Nanobody variants against a bacterial PqqD family protein

The target, a PqqD family protein from Bacteria: MKKSEVEKSKINLLDLIPVRNIKWEKKEDGLIILFKPKFEHAFFKKYVLPRLKKPYYKIKLDHVGSFTWELCDGSLRVKEVAKNLKDKFGEDVEPLYDRLALFLKSLEKTHLIFYKRQNK

The starting nanobody (VHH), numbered sequentially along the chain: QLQLQESGPGLVKPSETLSLTCTVSGGSIDLLYDVWGWIRQPPGKGLEWIGHIFDGGSTEYNPSLENRVTISVDTSKNQFSLKLSSVTAADTAVYYCARTSLEEPFSNHRGQGTLVTVSS

Here is the predicted structure of the unmutated complex.
Amino acid sequence: MKKSEVEKSKINLLDLIPVRNIKWEKKEDGLIILFKPKFEHAFFKKYVLPRLKKPYYKIKLDHVGSFTWELCDGSLRVKEVAKNLKDKFGEDVEPLYDRLALFLKSLEKTHLIFYKRQNK
Amino acid sequence: QLQLQESGPGLVKPSETLSLTCTVSGGSIDLLYDVWGWIRQPPGKGLEWIGHIFDGGSTEYNPSLENRVTISVDTSKNQFSLKLSSVTAADTAVYYCARTSLEEPFSNHRGQGTLVTVSS
Repeated sequence: MKKSEVEKSKINLLDLIPVRNIKWEKKEDGLIILFKPKFEHAFFKKYVLPRLKKPYYKIKLDHVGSFTWELCDGSLRVKEVAKNLKDKFGEDVEPLYDRLALFLKSLEKTHLIFYKRQNK
Repeated sequence: QLQLQESGPGLVKPSETLSLTCTVSGGSIDLLYDVWGWIRQPPGKGLEWIGHIFDGGSTEYNPSLENRVTISVDTSKNQFSLKLSSVTAADTAVYYCARTSLEEPFSNHRGQGTLVTVSS
């Protein structure tokens, strides 16, 4: 059952559609910078965050992370993101599905993406 | 600067348990955003993911090993560990502990590695 539950979890993830949910920009070197606000709680976000010199953490993604981030535009399922990664980077991203799943889980857990399900 | 160092016996008898510790210095083990895990490289073969701990203590293991593997963390010692039970000669490999950050999701900051030989 535990293996079955893990495979079931991976299958469910592969059908989800990741959508970017934070301010970001692409730098001249082609890498993505994410701007995560230092506070998410509404009180601190309203009253503390605007008074900071640096109200956000900058997260600079490497070239593989940046490539993945750009694909998270709400148009591709995770399985399709994985195919694009394999096609672009080959063996350098293996073990692909485990690494991609963890990256996307980290992004979702920190509210940098959300998932939508395919409506049809 | 974050550093990871593997420690443990270099020789393990068949059927016994391989036990390794990763000591983290220059930073703290954070289970909310980072993934902490183990990979290995058998002689003449590529890297194989063993498993990792993340998400506040959740674990995920390579299905081929999951019945034999346990990964745990001791935040008070800033260490995490690998136990692989019932080893055979096929488990002879260089073992690395590793951290995967949000910024470099497909690169591993890993230790120097330690050879573990399983020999009768």

All structures and effects on binding described here were computed rather than measured, with each outcome reflecting how a predicted interface was rated.

1. P105K, in the binder's CDR3, was predicted to be severely damaging relative to the starting design, which served as the template. Pro105 had rested against target Gly65 and Phe103, both in helices. The mutant could not be placed reliably on the target, so the explanation is an inference: a long, charged lysine probably suited this close, nonpolar contact much less than a compact ring that also restrained the loop.

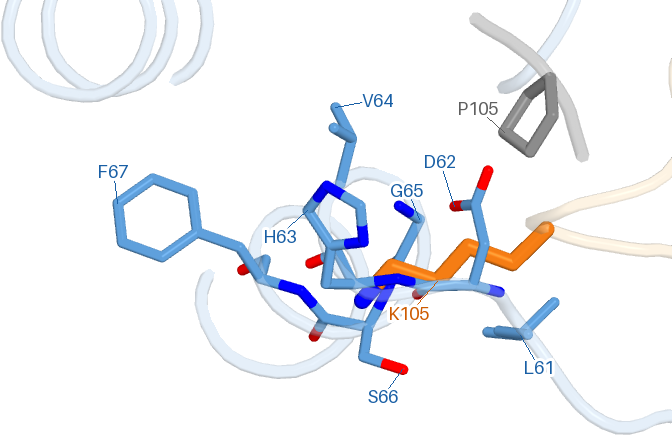
P105K laid onto the template's pose, with the old side chain in gray, the new one in orange and target residues including Asp62, Val64 and Gly65 in blue. The close-ups each come from a single predicted structure, whose polar contacts are dashed; the text goes by what most predictions agree on, which may be fewer bonds.

2. The double replacement D55E/P105L gave a predicted loss. Asp55, in CDR2, had lain against target Lys109, and glutamate kept its charge on a longer arm. Leucine kept position 105 nonpolar but gave up the proline ring. No dependable binding mode emerged, and the loss could not be assigned to either replacement alone.

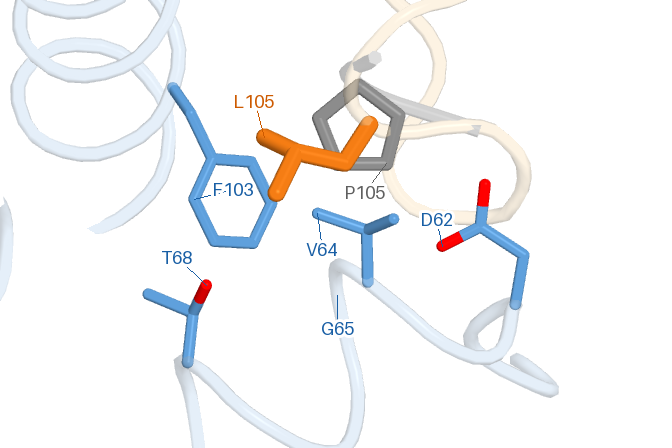
The P105L replacement with target Asp62, Val64, Gly65, Thr68 and Phe103.

3. P105Y was predicted to destabilize the complex. An aromatic ring might in principle have paired with target Phe103, but the mutant's position was too uncertain to show such a contact. Like lysine, tyrosine is larger than proline and leaves the backbone freer, so either crowding near target Gly65 or a looser CDR3 could have been responsible.

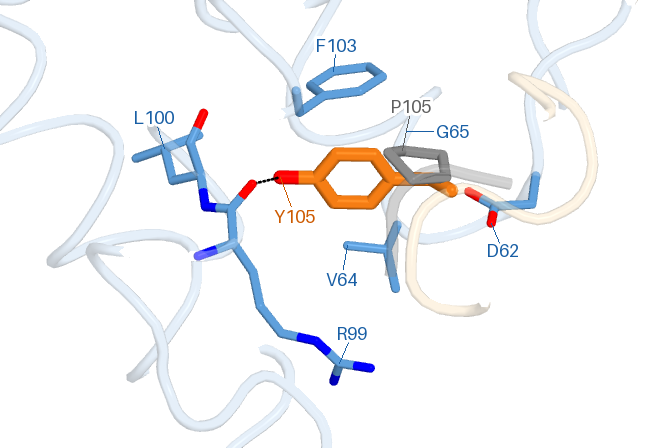
P105Y among target residues including Gly65, Arg99, Leu100 and Phe103.

4. F106I, at the next CDR3 position, produced a large predicted loss. Phe106 had sat among target Val64, Leu85, Val93, Arg99 and Leu100, with its backbone hydrogen-bonded to that arginine. The isoleucine mutant had no well-defined placement. Hydrophobicity alone was apparently insufficient, perhaps because a short, β-branched side chain could not fill this pocket as a flat ring did.

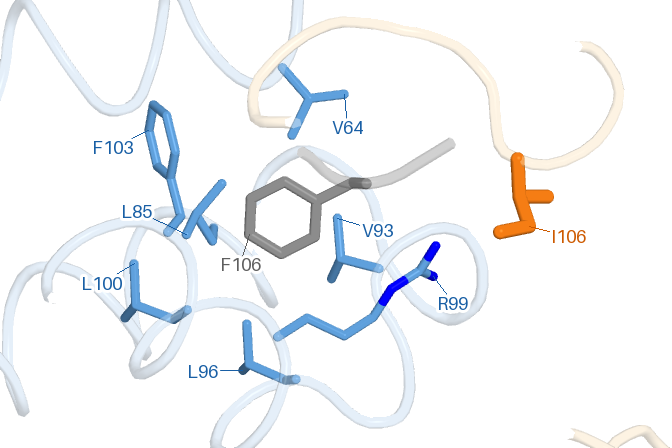
F106I superposed on the template's pose, near target Val64, Leu85, Val93, Arg99 and Leu100.

5. The charge reversal E103K was predicted to be damaging. In the template, Glu103 of CDR3 lay along target strand residues Ile59 and Lys60 and made a main-chain hydrogen bond to the backbone of target Asp62. A positive charge beside target Lys60 may have been unfavorable, as may the removal of the carboxylate, but the mutant complex was too uncertain to tell.

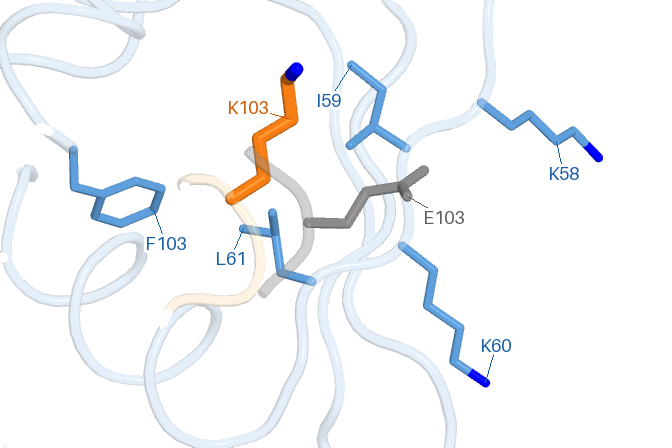
E103K beside target Lys58, Ile59, Lys60 and Leu61.

6. With F106Q, the result was a predicted loss. Glutamine offered a flexible, polar amide where the phenyl ring had met target valines and leucines, and no trustworthy arrangement of the two chains was found. Together with the isoleucine mutant, this suggested that the pocket preferred a broad aromatic surface.

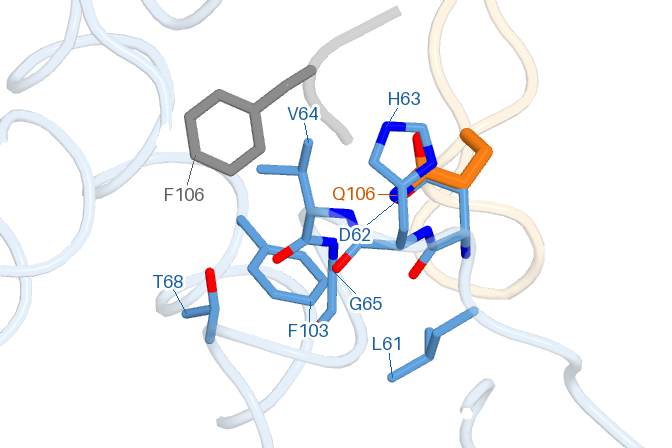
F106Q overlaid on the template's pose, with target residues including Asp62, Val64, Gly65 and Thr68.

7. L102Y/P105A was predicted to destabilize binding. The binder's Leu102 had nestled against target Ile59, Phe103 and Leu107, a hydrophobic patch where tyrosine's extra length and hydroxyl might have fitted poorly. Alanine, meanwhile, removed the proline ring beside target Gly65. Either CDR3 replacement could have done the harm, and the mutant's contacts could not be read with confidence.

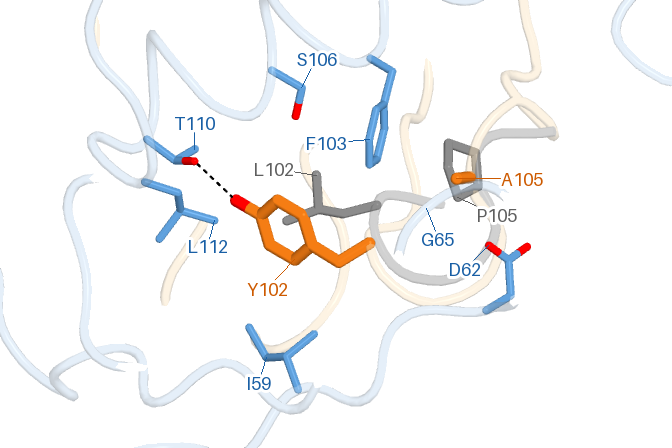
L102Y/P105A with target residues including Ile59, Gly65, Phe103 and Ser106.

8. D55W/F106Q came out as a large predicted loss. It combined the glutamine already tried in the hydrophobic pocket with a bulky indole in place of the aspartate next to target Lys109. The loss exceeded that of F106Q alone, hinting that Trp55 added a cost of its own, although there was no reliable bound structure to show how.

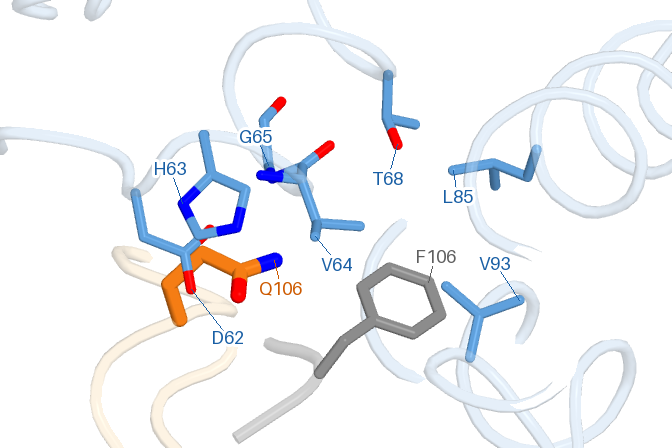
The F106Q replacement of this mutant laid onto the template's pose, with target Val64, Thr68, Leu85 and Val93.

9. In CDR2, H52W/F54E was predicted to be damaging. His52 had contacted target Leu102, and Phe54 had leaned on target Lys105 in the same helix. Glutamate could in principle have paired with that lysine, but the mutant never settled into a convincing orientation. Added bulk at 52 and the missing ring at 54 both remained plausible causes.

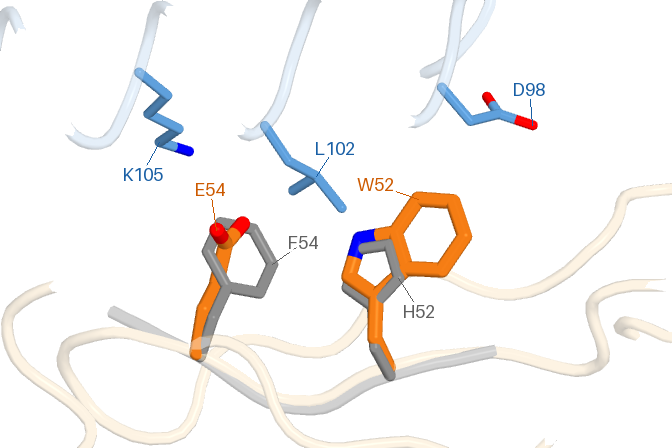
H52W/F54E superposed on the template's pose, with target Asp98, Leu102 and Lys105.

10. Y33I/D55G was predicted to be advantageous, and this mutant became the template. Tyr33, in CDR1, had made no consistent contact, whereas Ile33 met target Ile59 in a simple aliphatic pairing. Gly55 gave up the aspartate's steady contact with target Lys109. Elsewhere, the binder's Glu103 gained a hydrogen bond to the backbone of target Lys60, while its His52 eased away from target Leu102. Since the replacements came together, this comparison could credit neither alone.

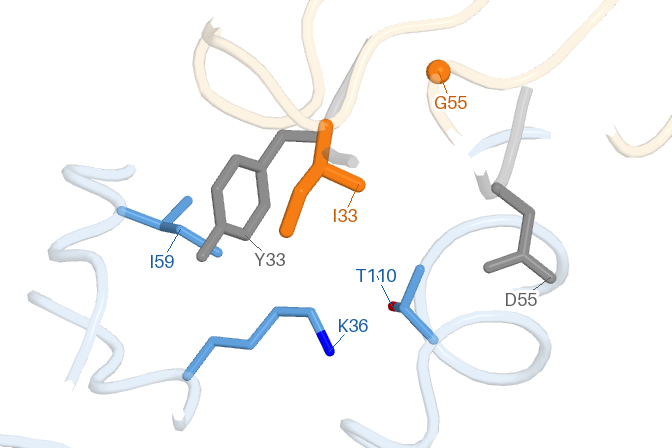
Y33I/D55G with the two binders superposed, alongside target Lys36, Ile59 and Thr110.

11. The conservative CDR1 replacement V35I led to a predicted loss. Valine and isoleucine both sat against target Leu102, so the contacts did not explain the difference. There may simply have been little room for a larger side chain against this helix.

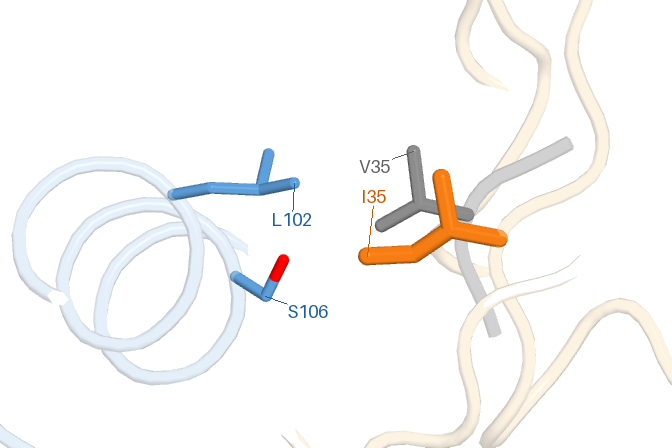
V35I facing target Leu102 and Ser106.

12. F106W was predicted to stabilize the complex greatly and was carried forward. Tryptophan kept the template's contacts with target Val64, Val93, Arg99 and Leu100, and reached target Leu85, which Phe106 had touched in the starting design. It also hydrogen-bonded to the backbone of target Val93. Nearby, the binder's Thr100 and the backbone of its Pro105 gained hydrogen bonds to target Arg99. The indole seemed to combine what neither isoleucine nor glutamine could: a wide aromatic face to fill the pocket and a rigidly held NH to engage the main chain.

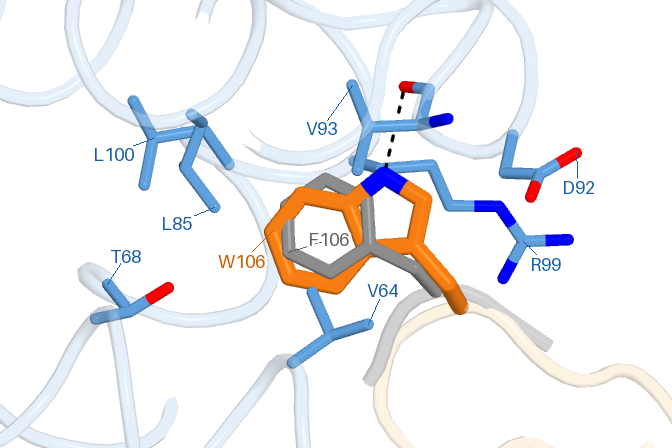
F106W surrounded by target residues including Val64, Leu85, Val93, Arg99 and Leu100.

13. G55D, which restored the starting residue, was predicted to be highly damaging. Glycine and aspartate alike only grazed target Lys109 and Thr110, and the differences lay elsewhere. The binder's Phe54 lost target Lys105 and Ser106, and its Val35 lost target Leu102. New contacts from binder Thr100 to target Leu102 and from binder Leu102 to target Ser106 evidently did not compensate. Glycine may have allowed a CDR2 turn that seated Phe54 on the helix, which would also fit the losses in mutants carrying glutamate or tryptophan at 55.

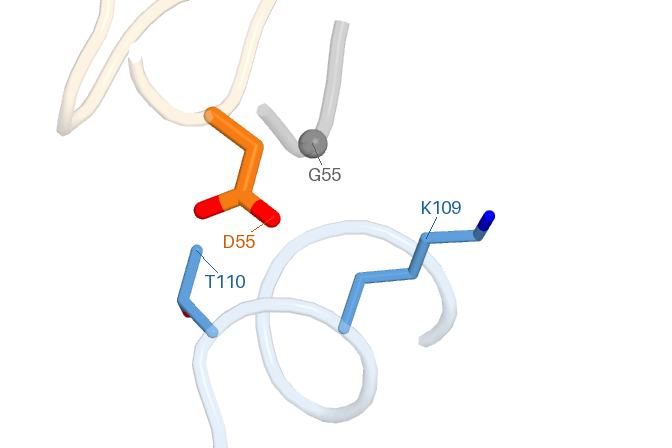
G55D next to target Lys109 and Thr110.

14. For H52V, the prediction was a loss. His52 only brushed target Leu102 in this template, whereas valine made firmer contact with it. That looked like a reasonable hydrophobic match, so the contacts left the result unexplained. Histidine may have helped to support the shape of CDR2.

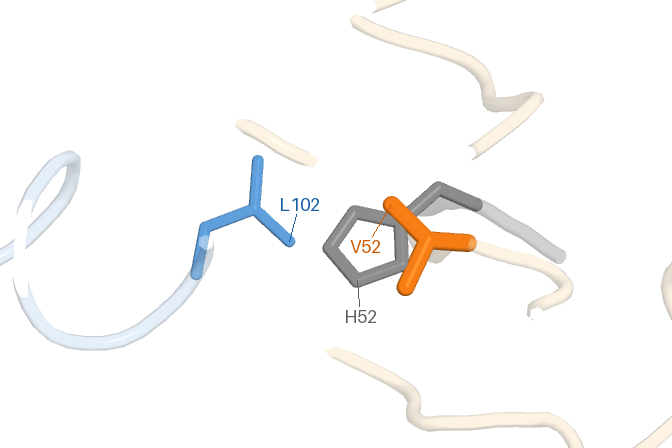
H52V opposite target Leu102.

15. N108E, in CDR3, brought a predicted gain and was kept in the template. Asn108 had scarcely reached target Arg99, while the longer, negatively charged glutamate formed a salt bridge with it. That arginine was already held by the binder's Thr100, Pro105 and Trp106, so the replacement probably supplied a countercharge to a side chain that was well positioned to receive one.

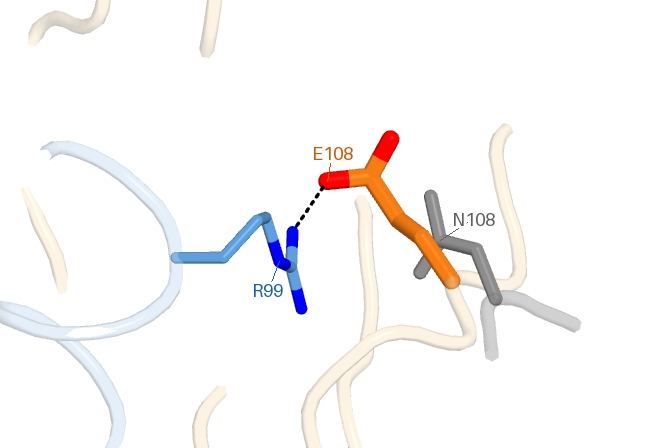
N108E together with target Arg99.

16. V35H was predicted to destabilize the complex severely. Histidine exchanged valine's nonpolar contact with target Leu102 for contact and a hydrogen bond with target Ser106. At the same time, the binder's Phe54 came away from target Leu102 and Lys105. As with isoleucine, a larger residue seemed to fit poorly here, and the new hydrogen bond apparently counted for less than the packing that was lost.

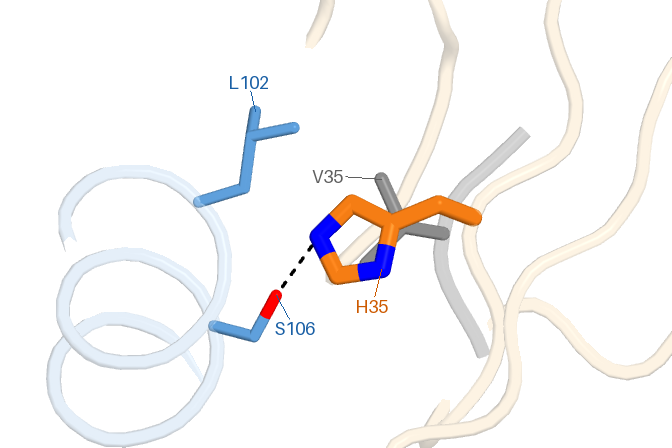
V35H beside target Leu102 and Ser106.

17. E103D resulted in a predicted loss. Aspartate preserved the charge and the main-chain hydrogen bond to target Asp62, but no longer lay against target Ile59 and Lys60 or bonded to the backbone of that lysine. Being one methylene shorter, it probably could not reach. Read alongside E103K, this suggested that the position needed both length and a carboxylate.

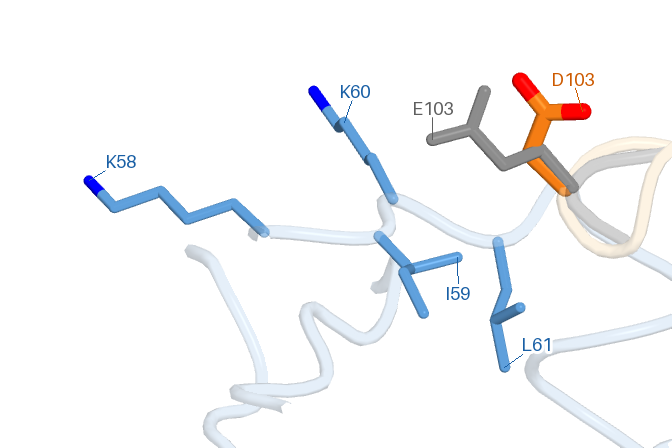
E103D alongside target Lys58, Ile59, Lys60 and Leu61.

The best design overall was mutant 15, which carried Y33I/D55G/F106W/N108E. It showed a large predicted gain over the starting nanobody, and its interface was modelled with confidence.

Its sequence: QLQLQESGPGLVKPSETLSLTCTVSGGSIDLLIDVWGWIRQPPGKGLEWIGHIFGGGSTEYNPSLENRVTISVDTSKNQFSLKLSSVTAADTAVYYCARTSLEEPWSEHRGQGTLVTVSS

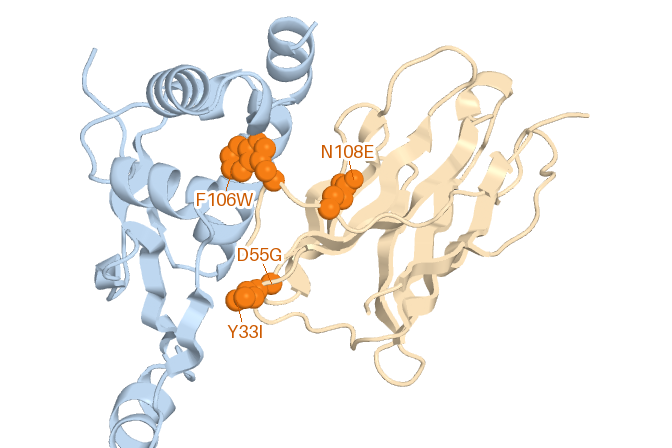
The whole final complex, with the target in pale blue, the binder in pale orange and the side chains of Y33I/D55G/F106W/N108E as orange spheres.

For this target, the predictions favored an interface built mainly on CDR3. Tryptophan was preferred at binder position 106, filling the pocket lined by target Val64, Leu85, Val93 and Leu100 while bonding to the main chain. Target Arg99 was best met by Glu108, supported by hydrogen bonds from the binder's Thr100 and the backbone of Pro105. The favored loop also kept a full-length glutamate at 103 along the target's strand and a leucine at 102 on the adjoining hydrophobic patch, although that leucine was never varied alone.

Outside CDR3, the predictions favored a small, nonpolar valine at 35, histidine at 52 and glycine at 55, with Phe54 lying on the target helix that bears Leu102, Lys105 and Lys109. Isoleucine at 33 added a hydrophobic contact with target Ile59, though its separate contribution, like that of Phe54, was untested. The predictions argued against replacing Pro105, putting a nonaromatic residue at 106, shortening Glu103 or reversing its charge, enlarging Val35, and giving position 55 a side chain. They also disfavored new contacts that came at the cost of the binder's existing packing along the helix.